Scientist: A glutamate sits on a loop beside the strands that form most of this site. The target is a lipid/polyisoprenoid-binding YceI-like domain-containing protein from Roseivirga: MLTRISTILILVCLTSFGYAQSDKTEVTFFIKNAGLTVDGTFDEITVTQKFSIENLETSRFEVSIPTKSINTGNKARDKHLRKAKYFDVENHPNLTFKSTSIKKTAEGYSMLGDLKIKGTKREVQIDFTIDQSNPTWFFVGGLELDRRDYKVGKNHLILGDNVRIEIKLPYTSN

The starting binder is a nanobody: QVQLVESGGGLVQAEGSLRLSCLVSGDTLFIYAMGWYRQAPGKQREFVARIISFGATNYADSVRGRFTISKDNSKKTLYLQMGSLQPEDTAVYYCRLKGKGDYWGQGTQVTVSS

The two are predicted to dock like this:
């Protein structure tokens, strides 16, 4: 009796695990290091969204990410990235983004907003679409930036300057 | 630098199918936004389809349900599967890559006869 229940529970857990991962906010970054692509994410992401397809003028996104939550799958690298040369999490605990305008384009949507990392604030453009291929809809988009514009590290012989950022955010209409 | 080369264009009868390919060469970190655009004679270039992060796609209304965009990262190739082709789909089709820069191919002619 118990062995059969245990087998069923294991199978259910495996299927439930896959679905739970697909419904979360994801911010993934990519950079080259010694010719290899390294990826990472942040484990903690807070998003406030107000979005209406019919009223883009009042739509907005606000994001706050504790940069201590950086996760590249390597604990020694993550510890290094938290230090003053990189994210300096003790003096600059959060990365923030605040949208300033959102417009419809032929390809989907485009937004401008203020990205603040390590005390440096710069306007960025994020192109995105609403992915409706799943029961849960998602905002999906990205951007590229130069990490040195935010003083996240200096010039480096083997660490790339450009960072590609990919974003997946559950859609909530208002 | 990045180069885009389209292929697979040609003459096809109405209701027919055609598959376009776009080979990406050169040094790029990732192809995060790729798309197809088209330009018919005497008209402005118009959006056809885009594939972006996480494989999300968007289509112009005129092609939705008939065209499918996809990519194969291992071959560095973008595809446009075009079905139920109509004479109105006659155009030069251009591949576009948006990443570190904004790159366009030279185009491939698609001609749909009635």
């Amino acid at each position: 009796m118990l062995t059969r229940i245990s087998t069923i529970l294991i199978l259910v857990c495996l299927t439930s695990f896959g679905y739970a991962q697909s419904d979360k906010t994801e911010v993934t970054f990519f950079i080259k290091n010694a010719g290899l692509t390294v990826d990472g994410t942040f484990d903690e992401i807070t998003v406030t969204q107000k979005f209406s397809i019919e009223n883009l003028e009042t739509s907005r996104f606000e994001v706050s990410i504790p940069t201590k939550s950086i996760n590249t799958g390597n604990k020694a690298r993550d510890k290094h990235l938290r230090k003053a040369k990189y994210f300096d999490v003790e003096n600059h605990p959060n990365l923030t983004f605040k949208s300033t305008s959102i417009k419809k384009t032929a390809e989907g949507y485009s937004m401008l907003g203020d990205l603040k990392i390590k005390g440096t604030k710069r306007e960025v453009q994020i192109d995105f679409t609403i992915d409706q291929s799943n029961p849960t809809w998602f905002f999906v988009g990205g951007l590229e930036l130069d990490r040195r514009d935010y003083k996240v590290g200096k010039n480096h012989l083997i660490l790339g300057d450009n960072v590609r950022i990919e974003i997946k955010l559950p859609y909530t209409s208002n | 630098q990045v180069q885009l080369v389209e292929s697979g264009g040609g003459l096809v009868q109405a209701e027919g199918s055609l598959r376009l390919s776009c080979l990406v060469s050169g040094d790029t970190l990732f192809i995060y936004a790729m798309g197809w655009y088209r330009q018919a004679p005497g008209k402005q270039r118009e959006f056809v389809a885009r594939i972006i992060s996480f494989g999300a796609t968007n289509y112009a209304d005129s092609v939705r349900g008939r065209f499918t965009i996809s990519k194969d990262n291992s071959k560095k190739t973008l595809y446009l599967q075009m079905g139920s082709l109509q004479p109105e789909d006659t155009a030069v089709y251009y591949c576009r890559l948006k990443g570190k820069g904004d790159y366009w191919g030279q185009g491939t002619q698609v001609t749909v006869s009635s």

How does it meet that glutamate?

Colleague: That is target Glu107, contacted by binder Tyr37, Phe47, Arg50, Asn58 and Arg96, numbering each chain sequentially. The structures and binding changes here are all computed, not measured.

Scientist: Would swapping binder Phe54 to Leu make the complex more or less stable?

Colleague: Far less stable, by prediction. The CDR2 ring lies against target Val140, Glu166, Ile167 and Lys168. Leucine may be too small to cover that patch, but the variant has no reliable pose to inspect.

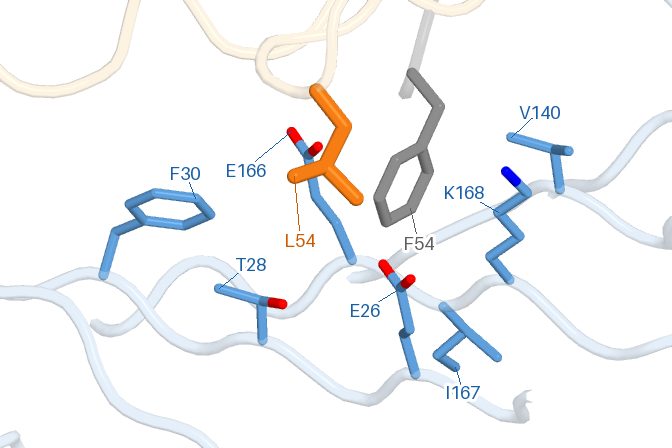
Phe54 to Leu, with the old side chain gray, the new one orange, and target residues including Val140, Glu166 and Lys168 blue. The close-ups each come from a single predicted structure, whose polar contacts are dashed; a bond that most other predictions lack is treated as absent in the text.

Scientist: What happens to affinity with Ala56 to Val?

Colleague: Predicted affinity rises, and this becomes the incumbent, the design that further swaps build on. Both side chains touch target Asp131 and Val140, but valine probably fills the space better. Binder Phe30 and Tyr32 also gain contacts.

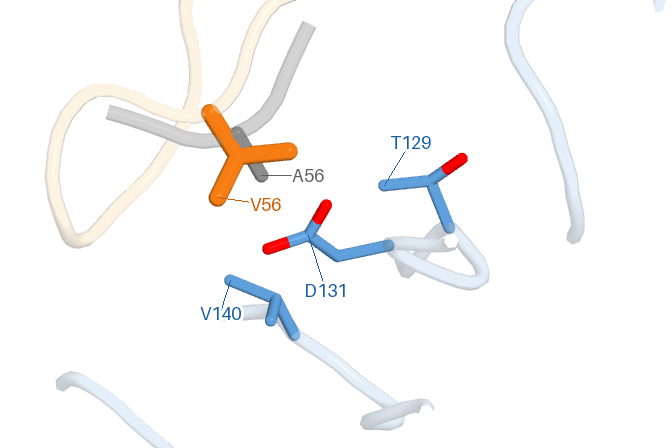
Ala56 to Val beside target Thr129, Asp131 and Val140.

Scientist: Are Tyr32 to His, Ile52 to Met and Lys100 to Pro tolerated together?

Colleague: No, modelled affinity drops sharply. In CDR1, His32 trades tyrosine's packing against target Gly142, Leu143 and Arg164 for packing and a hydrogen bond with Glu144. Binder Met52 sits more firmly on target Val140 and Gly141, and Pro100 keeps lysine's partners. Binder Leu29 and Phe30 lose contacts too, and no single swap can be blamed.

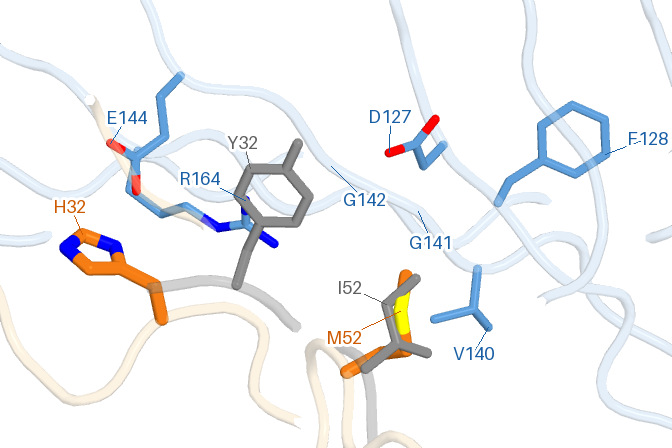
Tyr32 to His and Ile52 to Met near target Val140, Gly141, Glu144 and Arg164.

Scientist: Will a variant with Leu29 to Ser, Phe30 to Gly and Ala33 to Ser bind worse?

Colleague: No, it is predicted to bind better, and all three CDR1 swaps join the incumbent. Ser29 keeps a backbone hydrogen bond to target Arg164 but drops leucine's packing on Lys32 and Thr37. Gly30 only grazes the surface the ring covered, and position 33 makes no lasting contact either way. Binder Asn58 moves its hydrogen bond from target Glu107 to Thr129. These contacts don't readily explain the gain.

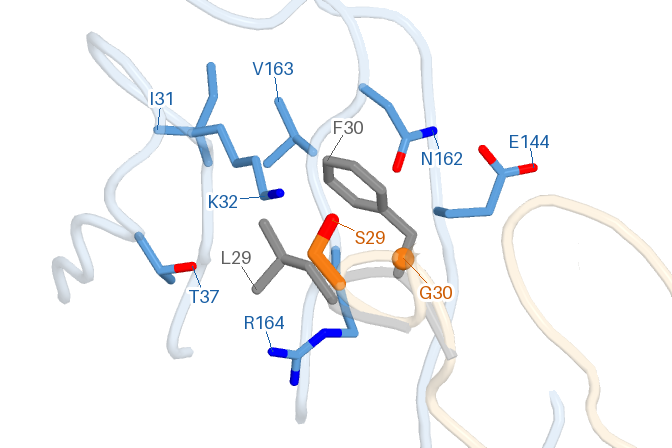
Phe30 to Gly and Leu29 to Ser near target Lys32, Thr37, Asn162 and Arg164.

Scientist: True or false: Phe54 to Arg would outperform the incumbent.

Colleague: False, it is expected to bind far worse, and no dependable pose emerges. Despite target Glu166 nearby, a flexible, charged chain seems a poor substitute for a flat ring against target Val140 and Ile167.

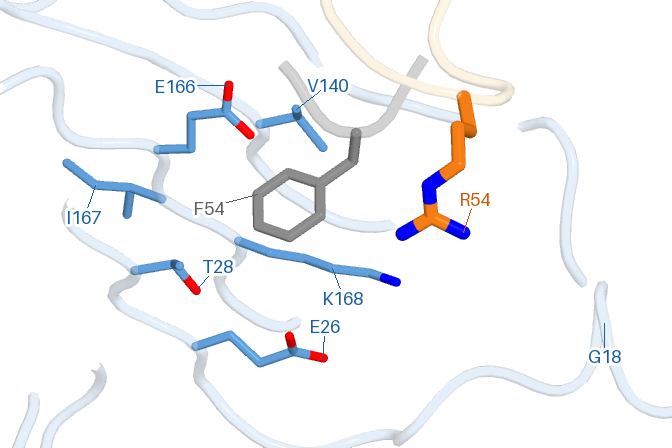
Phe54 to Arg, laid onto the earlier pose, near target Val140, Glu166 and Lys168.

Scientist: Would Ser53 to Asn make the complex more or less stable?

Colleague: Much less stable in the model. Asparagine retains serine's hydrogen bond to the target Gly141 backbone and its contact with Glu166, but the nanobody shifts, and its Tyr32 loses target Asp127 and Gly142. There may be room here only for a small residue.

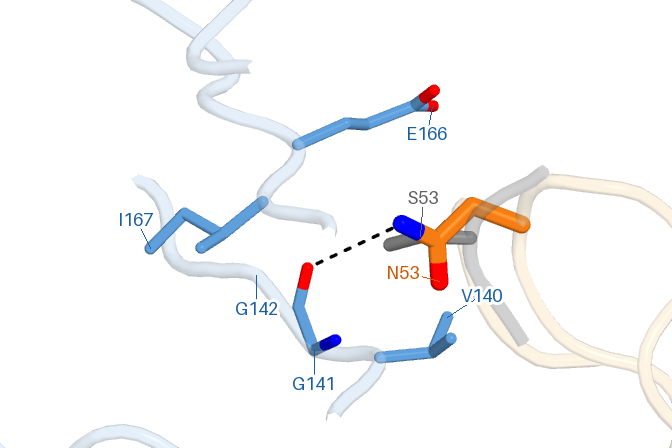
Ser53 to Asn beside target Gly141, Gly142 and Glu166.

Scientist: What do Gly30 to Glu, Ile31 to Val and Asn58 to Ile do to affinity?

Colleague: Computed affinity falls steeply. Glu30 gains a hydrogen bond to target Asn162, Val31 loses a faint touch on target Arg164, and Ile58 rests on target Thr129 without asparagine's hydrogen bond. Despite some new contacts elsewhere, binder Ser29 and Tyr32 lose their bonds to target Arg164 and Asp127, respectively. The three effects can't be separated.

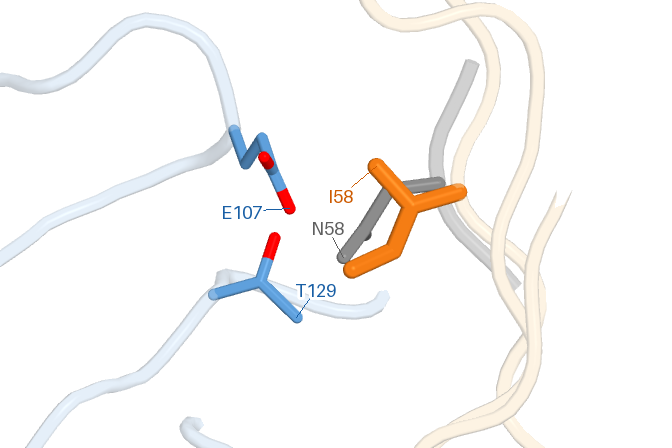
Asn58 to Ile beside target Glu107 and Thr129.

Scientist: Can CDR2 tolerate Ser53 to Lys, Phe54 to Asn and Val56 to Asn?

Colleague: No, predicted binding is far weaker, with no trustworthy pose. The original residues cover the target strands around Val140, Gly141 and Glu166. Lengthening the serine while making both hydrophobic neighbours polar plausibly spoils that fit.

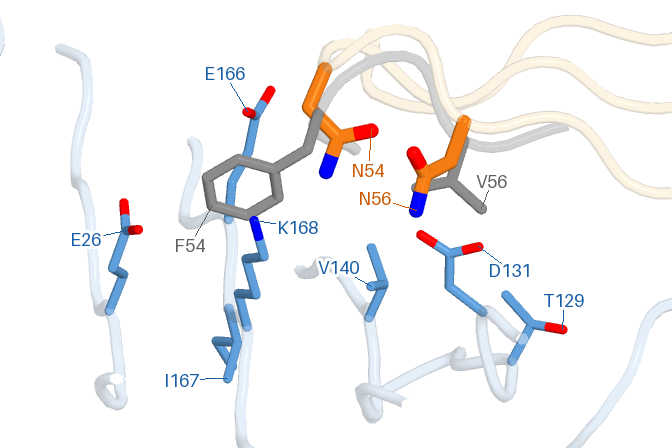
Phe54 to Asn and Val56 to Asn, laid onto the earlier pose, near target Asp131, Val140 and Glu166.

Scientist: Is the Tyr32 to Val variant going to bind worse?

Colleague: Yes, far worse, by prediction. Valine still meets target Leu143 and Arg164, but loses Gly142 and the hydrogen bond to Asp127, presumably for lack of reach and a hydroxyl. Extra packing by binder Ile52 doesn't compensate.

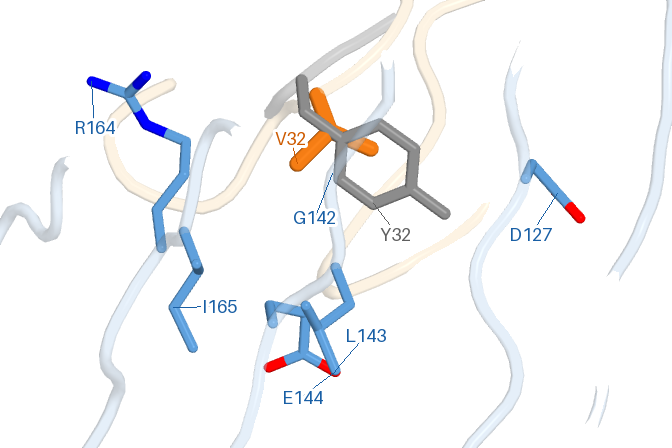
Tyr32 to Val among target Asp127, Gly142, Leu143 and Arg164.

Scientist: True or false: Gly30 to Asp would beat the incumbent.

Colleague: False, modelled binding is much weaker. Like glycine, aspartate only brushes target Glu144, Asn162 and Arg164, but binder Tyr32 loses target Asp127 and Gly142. Repulsion from target Glu144 may displace the loop.

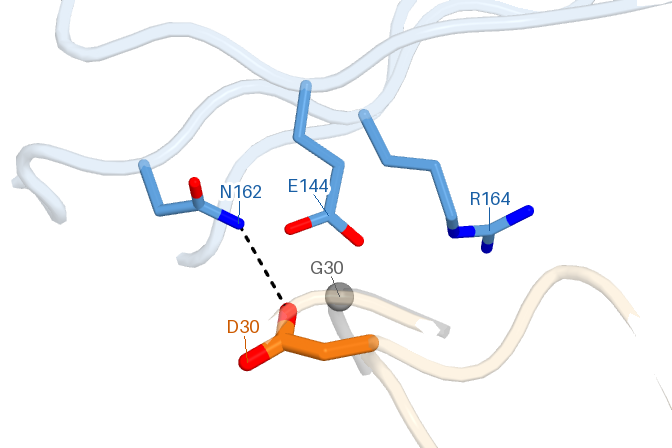
Gly30 to Asp near target Glu144, Asn162 and Arg164.

Scientist: With Arg50 to Leu, is the complex more or less stable?

Colleague: More stable, the prediction says, so Leu50 enters the incumbent. This CDR2 position still lies against target Glu107, but loses its hydrogen bond to that residue's backbone. Binder Asn58 leaves target Thr129 and bonds there instead. Arginine's charge may be dispensable because binder Arg96 already pairs with the glutamate.

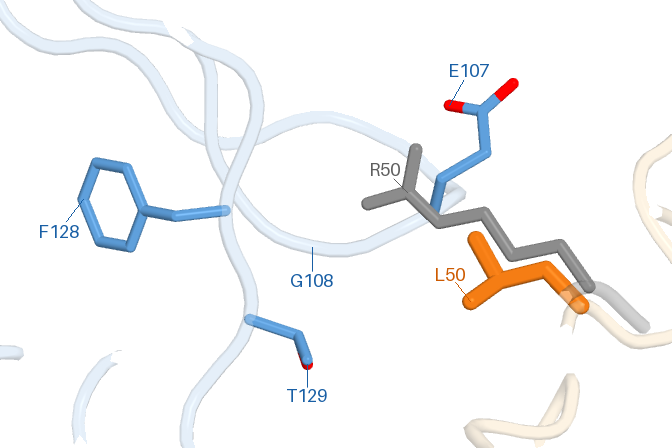
Arg50 to Leu beside target Glu107, Gly108 and Thr129.

Scientist: How does affinity respond to Gly99 to Asp?

Colleague: It is predicted to fall a long way. Either residue at this CDR3 position merely skims target Glu144, so aspartate adds charge near an acid, probably unfavorably. Binder Asp27 also loses its salt bridge to target Lys32, and binder Tyr32 its hold on target Asp127.

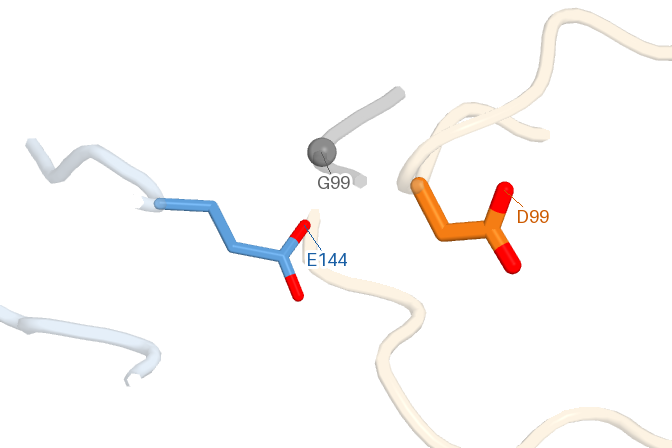
Gly99 to Asp near target Glu144.

Scientist: Are Asp27 to Tyr, Ile52 to Val and Phe54 to His tolerated?

Colleague: No, the expected loss of affinity is large, and the pose is uncertain. The swaps remove the charge that pairs with target Lys32, trim a lightly touching side chain, and put a smaller, more polar ring by target Val140. Any of them could contribute.

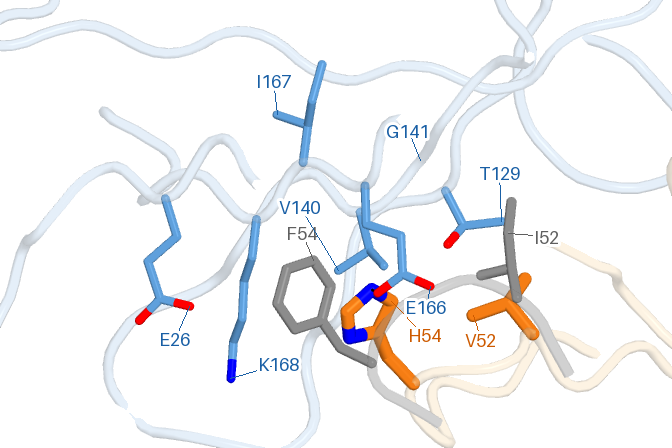
Phe54 to His and Ile52 to Val, laid onto the earlier pose, near target Thr129, Val140 and Glu166.

Scientist: Will Tyr32 to Phe bind worse?

Colleague: Yes, much worse in the model. The ring stays on target Leu143 and Arg164 but loses Asp127 and Gly142, while binder Ser53 loses its bond to target Gly141. Only the hydroxyl is removed, which suggests that its hydrogen bond to target Asp127 helps seat the nanobody.

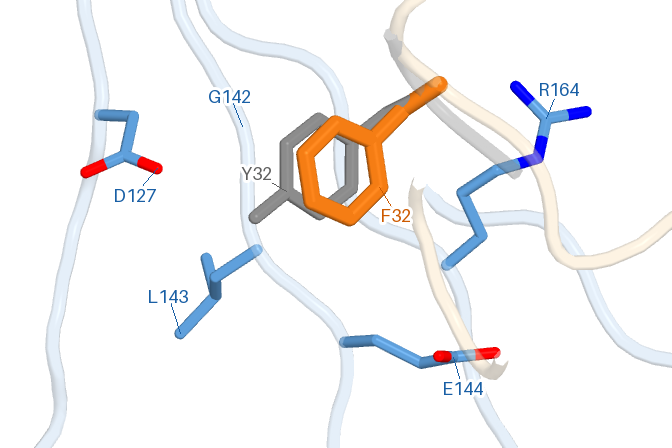
Tyr32 to Phe among target Asp127, Gly142, Leu143 and Arg164.

Scientist: True or false: Phe54 to Asn alone would outperform the incumbent.

Colleague: False, its predicted binding falls far short. The ring's broad packing dwindles to glancing contact with target Val140 and Glu166, and binder Ser53 switches its hydrogen bond from target Gly141 to Glu166. As with leucine and arginine, the missing aromatic surface is the likely cause.

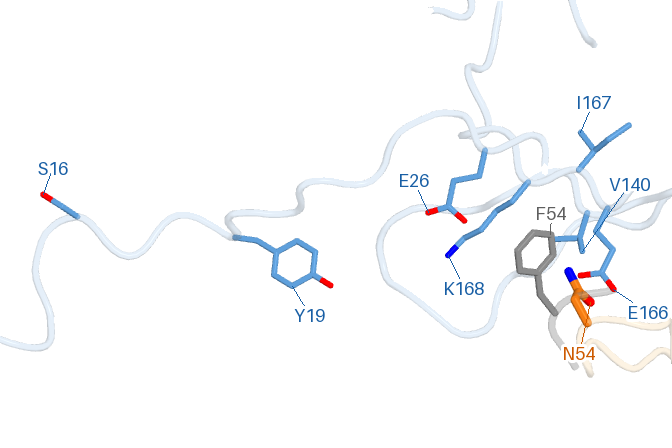
Phe54 to Asn near target Val140, Glu166, Ile167 and Lys168.

Scientist: Would Gly30 to Leu leave the complex more or less stable?

Colleague: About equally stable, by prediction, so Gly30 stays. Leucine adds packing on target Asn162, Val163 and Arg164, while binder Tyr32 loses packing on target Asp127. Since bulk is accepted here, aspartate's problem is more likely its charge.

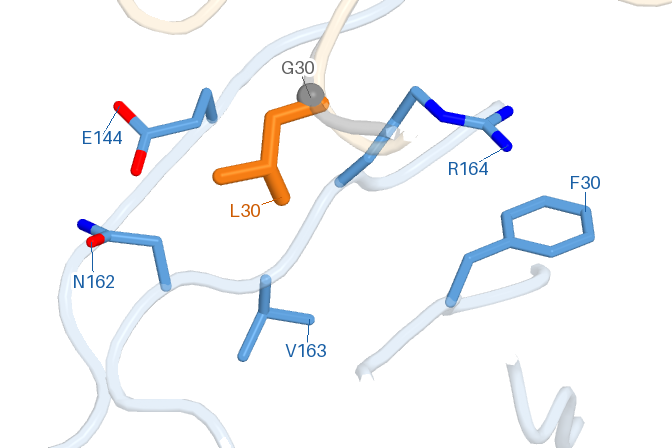
Gly30 to Leu beside target Asn162, Val163 and Arg164.

Scientist: Which design comes out best overall?

Colleague: The one carrying Leu29 to Ser, Phe30 to Gly, Ala33 to Ser, Arg50 to Leu and Ala56 to Val. Its interface is confidently modelled, and its predicted binding is far better than the starting nanobody's: QVQLVESGGGLVQAEGSLRLSCLVSGDTSGIYSMGWYRQAPGKQREFVALIISFGVTNYADSVRGRFTISKDNSKKTLYLQMGSLQPEDTAVYYCRLKGKGDYWGQGTQVTVSS

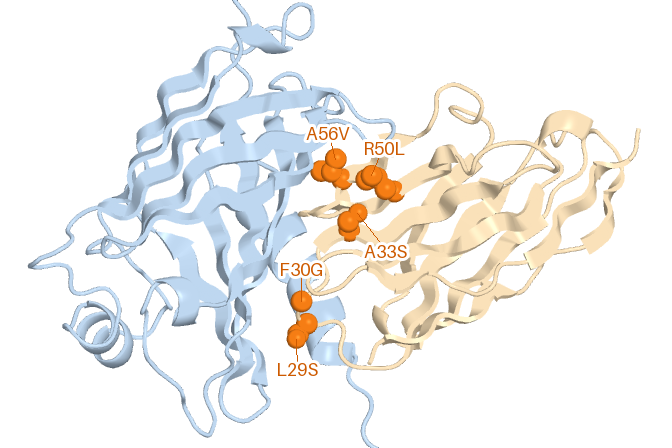
The final complex, with the target pale blue, the binder pale orange, and side chains that differ from the start as orange spheres.

Scientist: So what does this target want from a binder?

Colleague: The predictions favor two aromatic anchors on the strands: binder Phe54 against target Val140 and Glu166 through Lys168, and binder Tyr32 with its hydroxyl reaching target Asp127. Around Phe54, they favor a small serine at 53, bonded to the target backbone, and valine over alanine at 56. Beside target Glu107, leucine does better than arginine at binder position 50.

Binder Asp27, Arg96 and Lys98 form salt bridges with target Lys32, Glu107 and Asp127, respectively, though no variant isolates their worth. Binder position 30 accepts glycine or leucine. The changes to avoid are replacing either anchor, enlarging Ser53, and putting acidic side chains at binder positions 30 or 99, close to target Glu144.